# Minibinder edits against a Vibrio TfoX/Sxy protein

The target was a TfoX/Sxy family DNA transformation protein from Vibrio parahaemolyticus, possibly a single domain of it. Its largely helical site combined exposed hydrophobic side chains with polar and charged neighbours.

Target sequence: MSSNVPDYVLTLLSSFGDITHRTMFGGRGIFCKGVFFAYYINETLYLRAGRDGGAQFKLMGLQCYRAANKNGLSKTRLYPVPQAWLWEPSKLFLDEVKKSLEEATRSQSDRYRHKKNPQRVRDLANMTLTKERMLKTVGILSVSELISSGPALSFVLLSQSYSNLSYRLLYELEGAINNNYWSVVSVERRKELVSELEVLNSIAAKGDVRQAQTEAYQAAHN

Starting binder, 84 residues: MSEAEEFKRELERALARQQKPPPMLEFFKRMVANAGEWAKDGLMNPRNLARALRRAIEKAPEEEKPELRELLRVVEELDRRLRR

Modelled complex:
Amino acid sequence: MSSNVPDYVLTLLSSFGDITHRTMFGGRGIFCKGVFFAYYINETLYLRAGRDGGAQFKLMGLQCYRAANKNGLSKTRLYPVPQAWLWEPSKLFLDEVKKSLEEATRSQSDRYRHKKNPQRVRDLANMTLTKERMLKTVGILSVSELISSGPALSFVLLSQSYSNLSYRLLYELEGAINNNYWSVVSVERRKELVSELEVLNSIAAKGDVRQAQTEAYQAAHN
Amino acid sequence: MSEAEEFKRELERALARQQKPPPMLEFFKRMVANAGEWAKDGLMNPRNLARALRRAIEKAPEEEKPELRELLRVVEELDRRLRR
């Protein structure tokens, strides 16, 4: 079956710059200025997820592309675009393409500049060297450890070593994990975070820190 | 309207439509009609659209070429204005 990208798709995507494409794993990898951001296979265009990790695609039940490898099928960060959006493009679709390309470009730049540890805690939104060092004193040494602990448990651990911490720090940790400025954390999400703190503080008062970490992690990801 | 609600509505609209490719002339008419607005938002580069139109003109049936050339003229004028 032909895997060439249709001319109208190339026209649409070229709105953002010089588009190239080449064979990749039975489909066509699509690049803008050398940055991979889209994949065309089986008459379907897939976009690389933006900074939100493809959240809106997931919410609507659209499945990521699953690539075959030696161990079976692996999830990708590539999400399908409805055919009608390609044929009758809207501002909303073009915004999604722009978000995809911006994240792909940012990710490549970050890897180039921080090859050994491309996402240090200090490099996250709302974070500073000082906040990174504070988290280190309570055993949170990496971005993946911060994500695993979550914002509420991390804040509780910090509160055990530092006095007079404001809830702004809680929202800053939430934003760091989700790559958002702290001020855009919704009122609803703020209420959820405070409720998590109340649960964690109750468990910590019982003296089971290990159990509190496990329960908070499971509750935050339920 | 939230961003999530707008996304949901646009996706549901797309899935409900009969899905077939438009004629290339209709595709370009839509692109050119929106080019000014989308260019201001950083979502369209008129120079690239003009390039695509030139390729389409070379391949088009003779009866479509006059309309495609008029679309190209509009886009080329838009490109000149935005480069000032």
């Amino acid at each position: 079956m032909s895997s060439n990208v249709p001319d109208y798709v190339l026209t649409l995507l070229s709105s953002f710059g010089d588009i190239t494409h080449r064979t990749m794993f039975g489909g066509r990898g699509i690049f803008c200025k050398g940055v991979f951001f889209a994949y065309y296979i089986n008459e379907t265009l897939y976009l690389r997820a933006g900074r939100d990790g493809g959240a809106q695609f997931k919410l609507m039940g659209l499945q990521c592309y699953r690539a075959a490898n030696k161990n079976g099928l692996s999830k990708t960060r590539l999400y399908p675009v409805p055919q009608a959006w390609l044929w009758e493009p809207s501002k909303l679709f073009l915004d999604e393409v722009k978000k995809s390309l911006e994240e792909a470009t940012r990710s490549q730049s970050d890897r180039y500049r921080h090859k050994k540890n491309p996402q240090r805690v200090r490099d996250l939104a709302n974070m500073t060297l000082t906040k990174e060092r504070m988290l280190k004193t309570v055993g949170i040494l990496s971005v993946s450890e911060l994500i695993s602990s979550g914002p509420a448990l991390s804040f509780v651990l910090l509160s055990q070593s530092y006095s007079n911490l404001s809830y702004r720090l809680l929202y800053e940790l939430e934003g760091a994990i989700n790559n958002n400025y702290w001020s855009v954390v919704s009122v609803e999400r703020r209420k959820e975070l405070v409720s998590e703190l109340e649960v964690l503080n109750s468990i910590a008062a019982k003296g089971d820190v290990r159990q509190a970490q496990t329960e908070a992690y499971q509750a935050a990801h339920n | 309207m939230s961003e999530a609600e707008e996304f949901k509505r646009e996706l549901e609209r797309a899935l409900a439509r009969q899905q077939k490719p438009p004629p290339m002339l209709e595709f370009f008419k839509r692109m050119v009609a929106n080019a000014g607005e989308w260019a201001k938002d950083g979502l369209m580069n008129p120079r690239n659209l003009a390039r695509a139109l030139r390729r389409a003109i070379e391949k088009a049936p003779e009866e479509e070429k006059p309309e495609l050339r008029e679309l190209l003229r509009v886009v080329e004028e838009l490109d000149r204005r935005l480069r000032r």

Every structure and binding effect described here is a computational prediction rather than a measurement. Each trial edited the incumbent, the best binder up to that point.

## Trial 1: L43I, A52N

L43I with A52N made the design a poorer predicted binder than the incumbent. The binder's loop residue L43 had packed against target K91, L94, D95 and K98, and A52 in helix 3 against target T11. The variant had no reliable pose to explain the loss, and it was dropped.

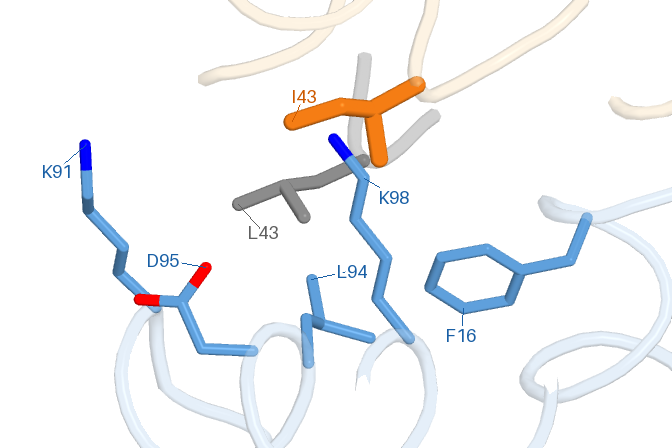
L43I near target K91, L94 and K98, with the old side chain gray, the new one orange and target residues blue. These views use one predicted model apiece and draw its polar contacts as dashes; the text counts only contacts that most of the models share.

## Trial 2: F28L, L43M

F28L and L43M left the predicted hold about as it was. In binder helix 2, the smaller L28 only grazed target T11, where F28 had packed. M43 kept target L94, D95 and K98 but lost K91. Neither contact seemed essential, and the incumbent stayed.

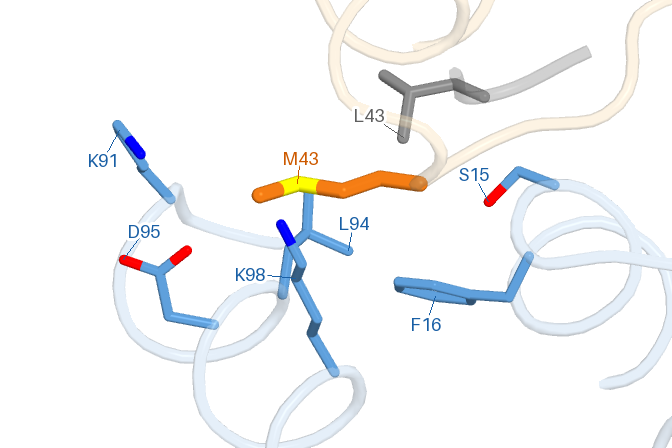
L43M beside target L94, D95 and K98.

## Trial 3: E12F, M44K, N48F

E12F, M44K and N48F likely made a looser binder. Binder E12 had hardly reached target M60, M44 had rested on target S15, and N48 had hydrogen-bonded to the target's S14 backbone. Phenylalanine cannot make that side-chain bond, but no dependable pose emerged to assign blame.

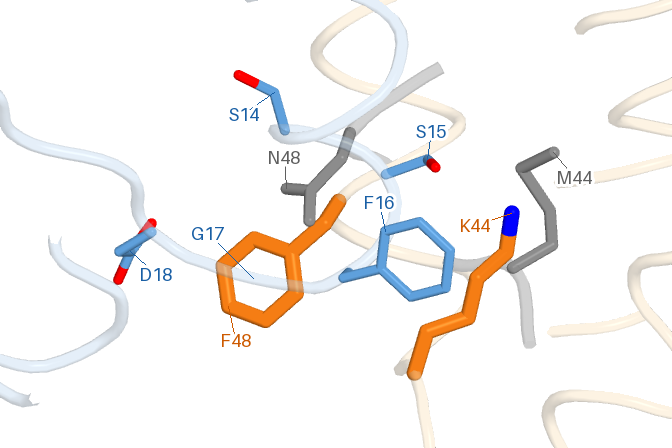
N48F and M44K near target S14, S15 and F16.

## Trial 4: L43I, M44V

The modelled interaction suffered with L43I and M44V. These put β-branched side chains into the binder loop that had touched target S15 and L94. The variant could not be placed confidently, so the cause stayed unclear.

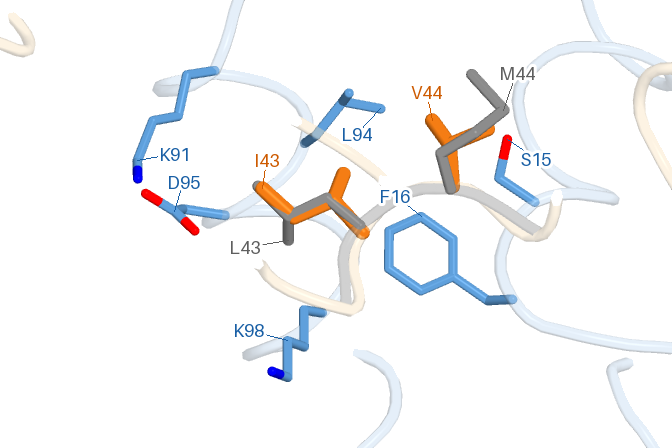
L43I and M44V near target S15, L94 and K98.

## Trial 5: F7Y, L43I

With F7Y and L43I, contact was expected to weaken. Binder F7 in helix 1 had nestled among target Q56, F57, M60, W85, L92 and E96. A hydroxyl may have suited that largely hydrophobic patch poorly, but the pose was uncertain and L43I had accompanied other losses.

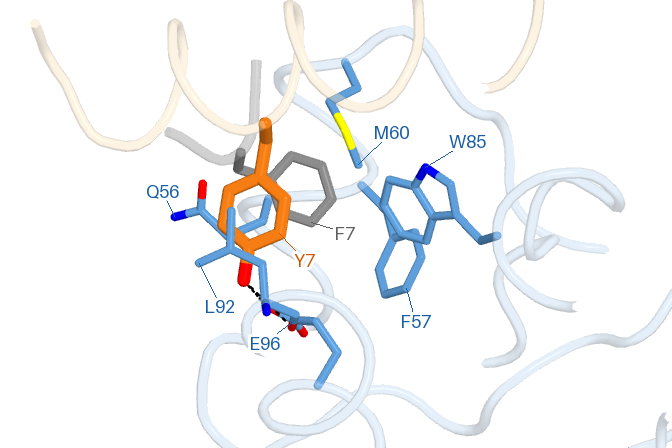
F7Y among target F57, M60, W85 and L92.

## Trial 6: F27S, W38M

Once F27S and W38M were in the sequence, predicted affinity was lower. In binder helix 2, F27 had covered target T11, and W38 target S90 and L94. Removing both rings plausibly cost packing, though no trustworthy pose showed it.

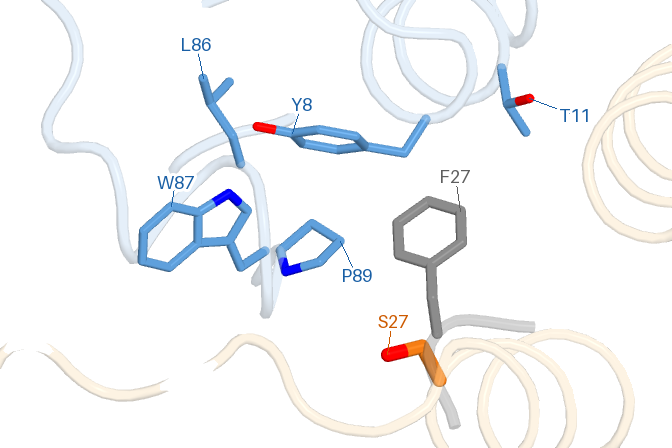
F27S near target Y8, T11 and W87.

## Trial 7: L11H, A52L

L11H with A52L produced a poorer predicted binder, without a settled pose. Binder L11 in helix 1 had packed on target M60, L62, P82 and W85, a greasy surface that may disfavor polar histidine. The bulkier L52, at the position facing target T11, could also have contributed.

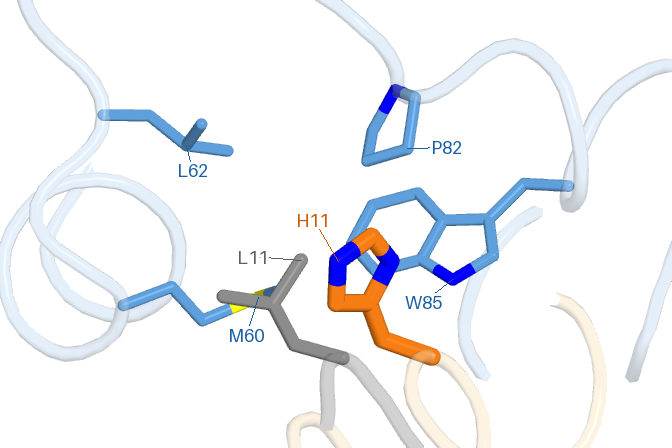
L11H near target M60, L62, P82 and W85.

## Trial 8: L11Y, A52N

L11Y and A52N left the predicted hold far tighter. Binder Y11 kept leucine's contacts, reached target F57 and V81, and hydrogen-bonded to the target's P80 backbone. Its ring apparently filled the hydrophobic patch while its hydroxyl found a polar partner.

Binder N52 kept alanine's packing on target T11 and added hydrogen bonds to that residue's backbone and to target S14. The edits' shares were not separated, and both were carried forward.

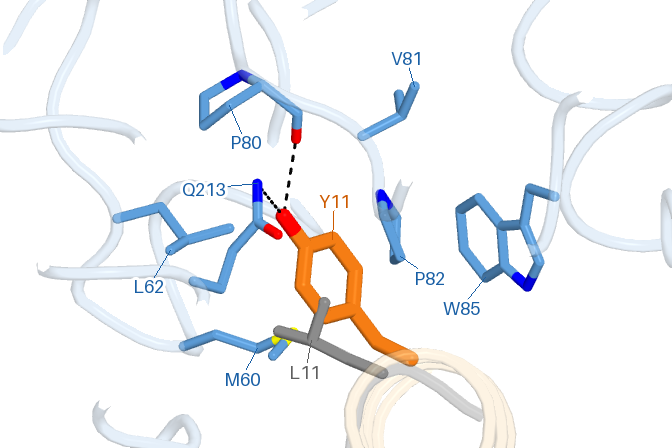
L11Y among target M60, L62, P80, P82 and W85.

## Trial 9: Y11L, R30Q

Y11L and R30Q likely made a far looser binder. The reversion removed the ring and the hydroxyl that reached target P80, while R30Q removed a helix 2 positive charge beside target E88. Either could have mattered, and no reliable pose distinguished them.

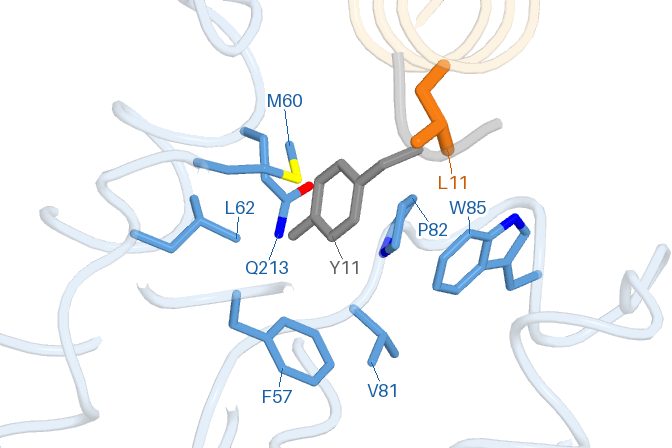
Y11L near target F57, M60, P82 and W85.

## Trial 10: E12R, F27H, D41Y

The modelled interaction benefited from E12R, F27H and D41Y. Binder H27 kept phenylalanine's packing on target T11 and W87, gave up L12, and gained packing and a backbone hydrogen bond at target Y8. Histidine seemed suited to a spot with room for a ring and a polar partner.

Binder D41 had only brushed target K91 and K98, whereas Y41 packed on K91 and hydrogen-bonded through its backbone to K98. Binder position 12 made no steady contact before or after. All three edits were kept, with no individual credit.

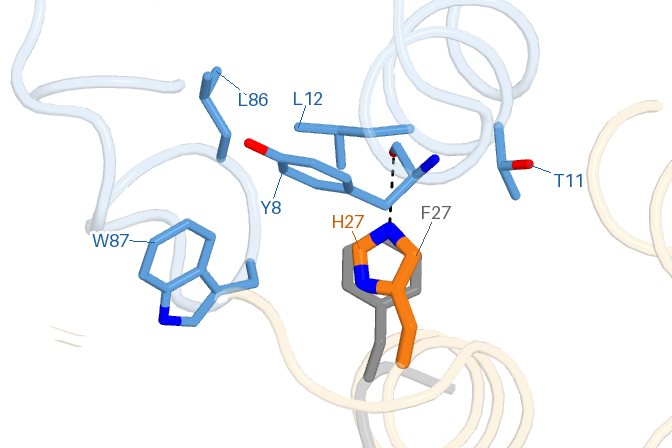
F27H beside target Y8, T11 and W87.

## Trial 11: F28A, R51N

With F28A and R51N, contact was expected to weaken sharply. Binder A28 lost the packing on target T11, and N51 in helix 3 lost arginine's light touch on target S14, G17 and D18. Binder M24 also left target D7 and Y8. Since leucine had been tolerated at 28, alanine may have been too small to support helix 2, although R51N remained a possible cause.

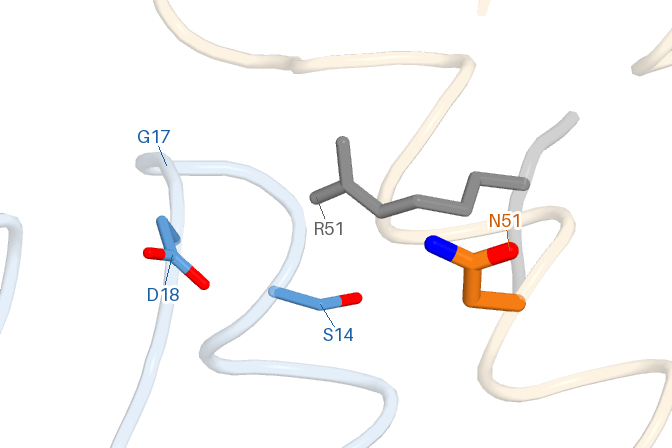
R51N near target S14, G17 and D18.

## Trial 12: F28L, L43I

Once F28L and L43I were in the sequence, predicted affinity was higher, and this became the incumbent. Binder L28 again only grazed target T11. Binder I43 kept target K98 and exchanged L94 for F16 and V97, hydrophobic partners suited to isoleucine. L43I had appeared in losing variants earlier, so its value probably depended on the surrounding edits.

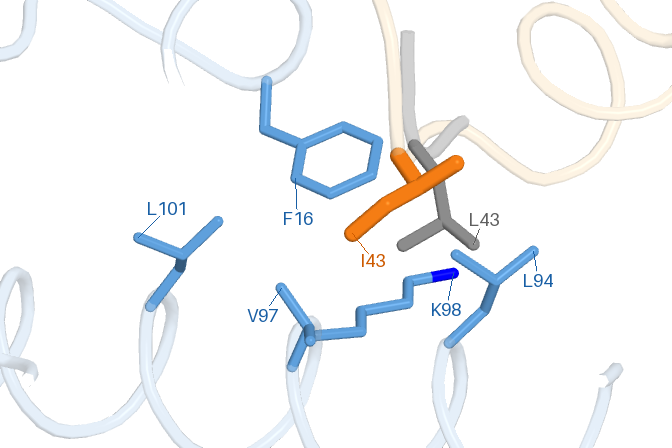
L43I beside target F16, V97 and K98.

## Trial 13: P22V, Y41L

P22V with Y41L made a far poorer predicted binder. Binder V22 still packed on target W87, although neighbouring P21 lost target Y8. Binder Y41 had by then packed on target K91, L94 and K98 and hydrogen-bonded to D95 and K98; L41 retained only K91. That loss offered the likelier explanation, but removing proline may also have loosened the loop.

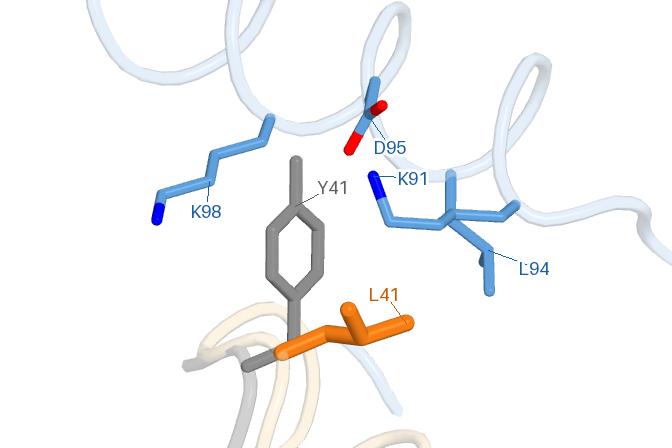
Y41L near target K91, L94, D95 and K98.

## Trial 14: E3Y, L15F, K20R

E3Y, L15F and K20R left the predicted hold about the same. Binder E3 had skimmed target Q56, while Y3 packed on Q56 and L92 and hydrogen-bonded to target D95. Binder F15 met target P82 as leucine had, and R20, like lysine, scarcely touched target W87. The added contacts brought no evident net gain, and the incumbent stayed.

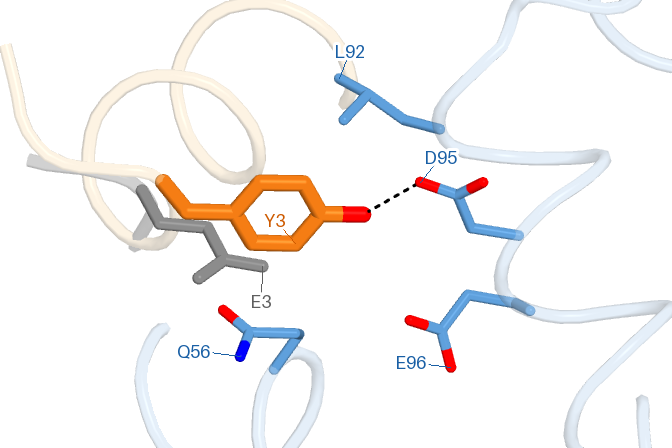
E3Y beside target Q56, L92 and D95.

## Trial 15: K8Y, W38F

K8Y and W38F likely made a far looser binder. Binder Y8 kept lysine's contact with target M60 and reached I203, K206 and V209, outside the main site. Binder F38 kept target P89 and L94 but lost tryptophan's contacts with L12 and F16. The smaller ring may have underfilled that patch, or the new helix 1 contacts may have disturbed the fit.

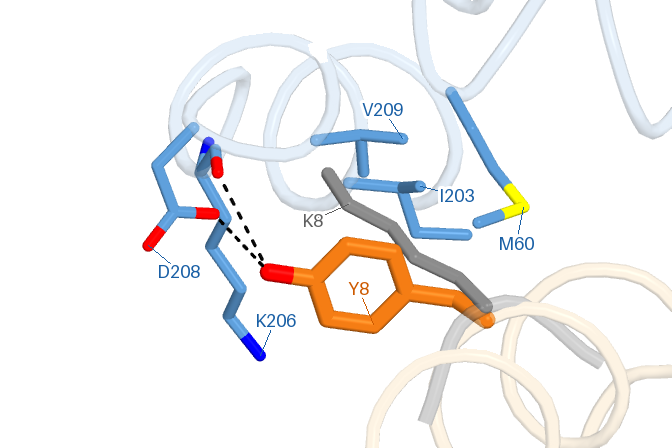
K8Y beside target M60, I203, K206 and V209.

## Trial 16: F7E, Y11H

The modelled interaction suffered greatly with F7E and Y11H, and no convincing pose remained. Both original binder rings had packed on target F57, M60 and W85. A carboxylate and a shorter, polar ring probably matched that hydrophobic surface badly.

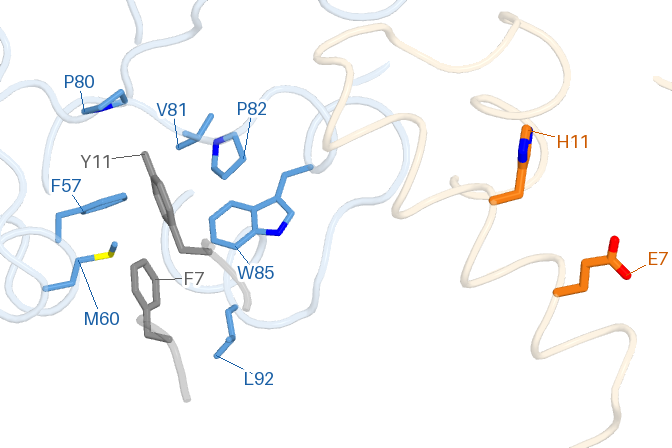
Y11H and F7E near target F57, M60, P80 and W85.

## Trial 17: Y11L, P22V

With Y11L and P22V, contact was expected to weaken sharply. Binder Y11 had bonded to target P80 and P22 had rested on target W87, but the variant's pose was unresolved. P22V had kept a pose in trial 13, whereas both Y11L variants lost theirs, which pointed toward the tyrosine.

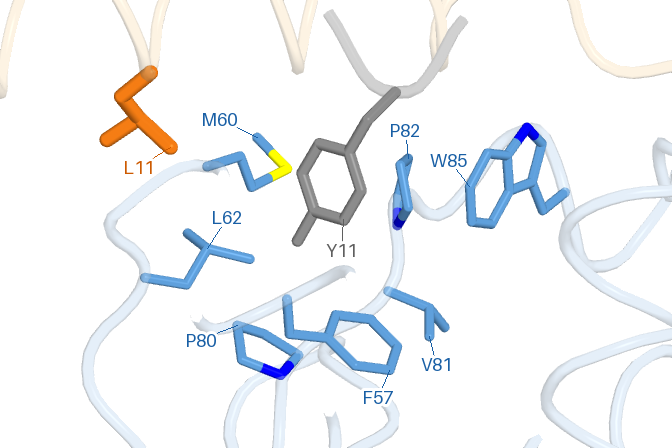
Y11L near target M60, P80, P82 and W85.

## Trial 18: M31W, N52T

Once M31W and N52T were in the sequence, predicted affinity was much lower. Binder W31 kept methionine's contacts with target T11 and L12 and added P89, but binder H27 lost its bond to target Y8. Binder T52 packed on target T11 without either of asparagine's hydrogen bonds. Crowding in helix 2, the shorter polar side chain, or both may have been responsible.

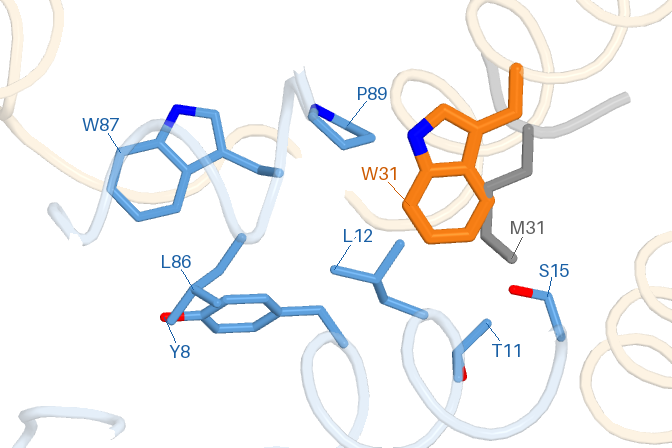
M31W beside target T11, L12 and P89.

## What the predictions favor

The best design came from trial 12 and carried L11Y, E12R, F27H, F28L, D41Y, L43I and A52N. It had a confidently modelled interface and was predicted to bind far better than the start.

Final binder: MSEAEEFKREYRRALARQQKPPPMLEHLKRMVANAGEWAKYGIMNPRNLARNLRRAIEKAPEEEKPELRELLRVVEELDRRLRR

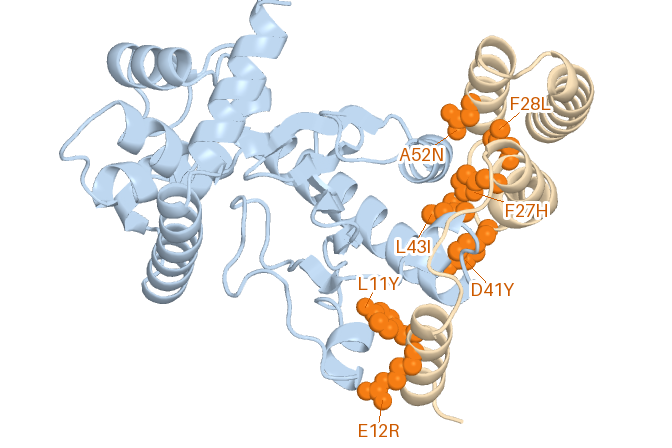
The final complex, with the target pale blue, the binder pale orange and side chains changed from the start as orange spheres.

The predictions favored aromatic binder residues F7 and Y11 on the target's F57, M60 and W85 patch, with Y11 also bonding to the P80 backbone. Along the target helix bearing Y8, T11 and S14, they favored hydrogen-bonding side chains at binder H27 and N52. Around target F16, L94 and K98, they favored large rings at binder W38 and Y41, with I43 fitting in the later background. Binder P22 on target W87 and R30 paired with target E88 held the middle.

Since edits came in groups, the cautions are inferences. The predictions argued against charge at binder position 7, replacing Y11 with leucine or histidine, shrinking W38 or Y41, alanine at 28, and giving up the hydrogen bonds of N52. Added bulk at 8 or 31 made new contacts, but only in variants predicted to bind far worse.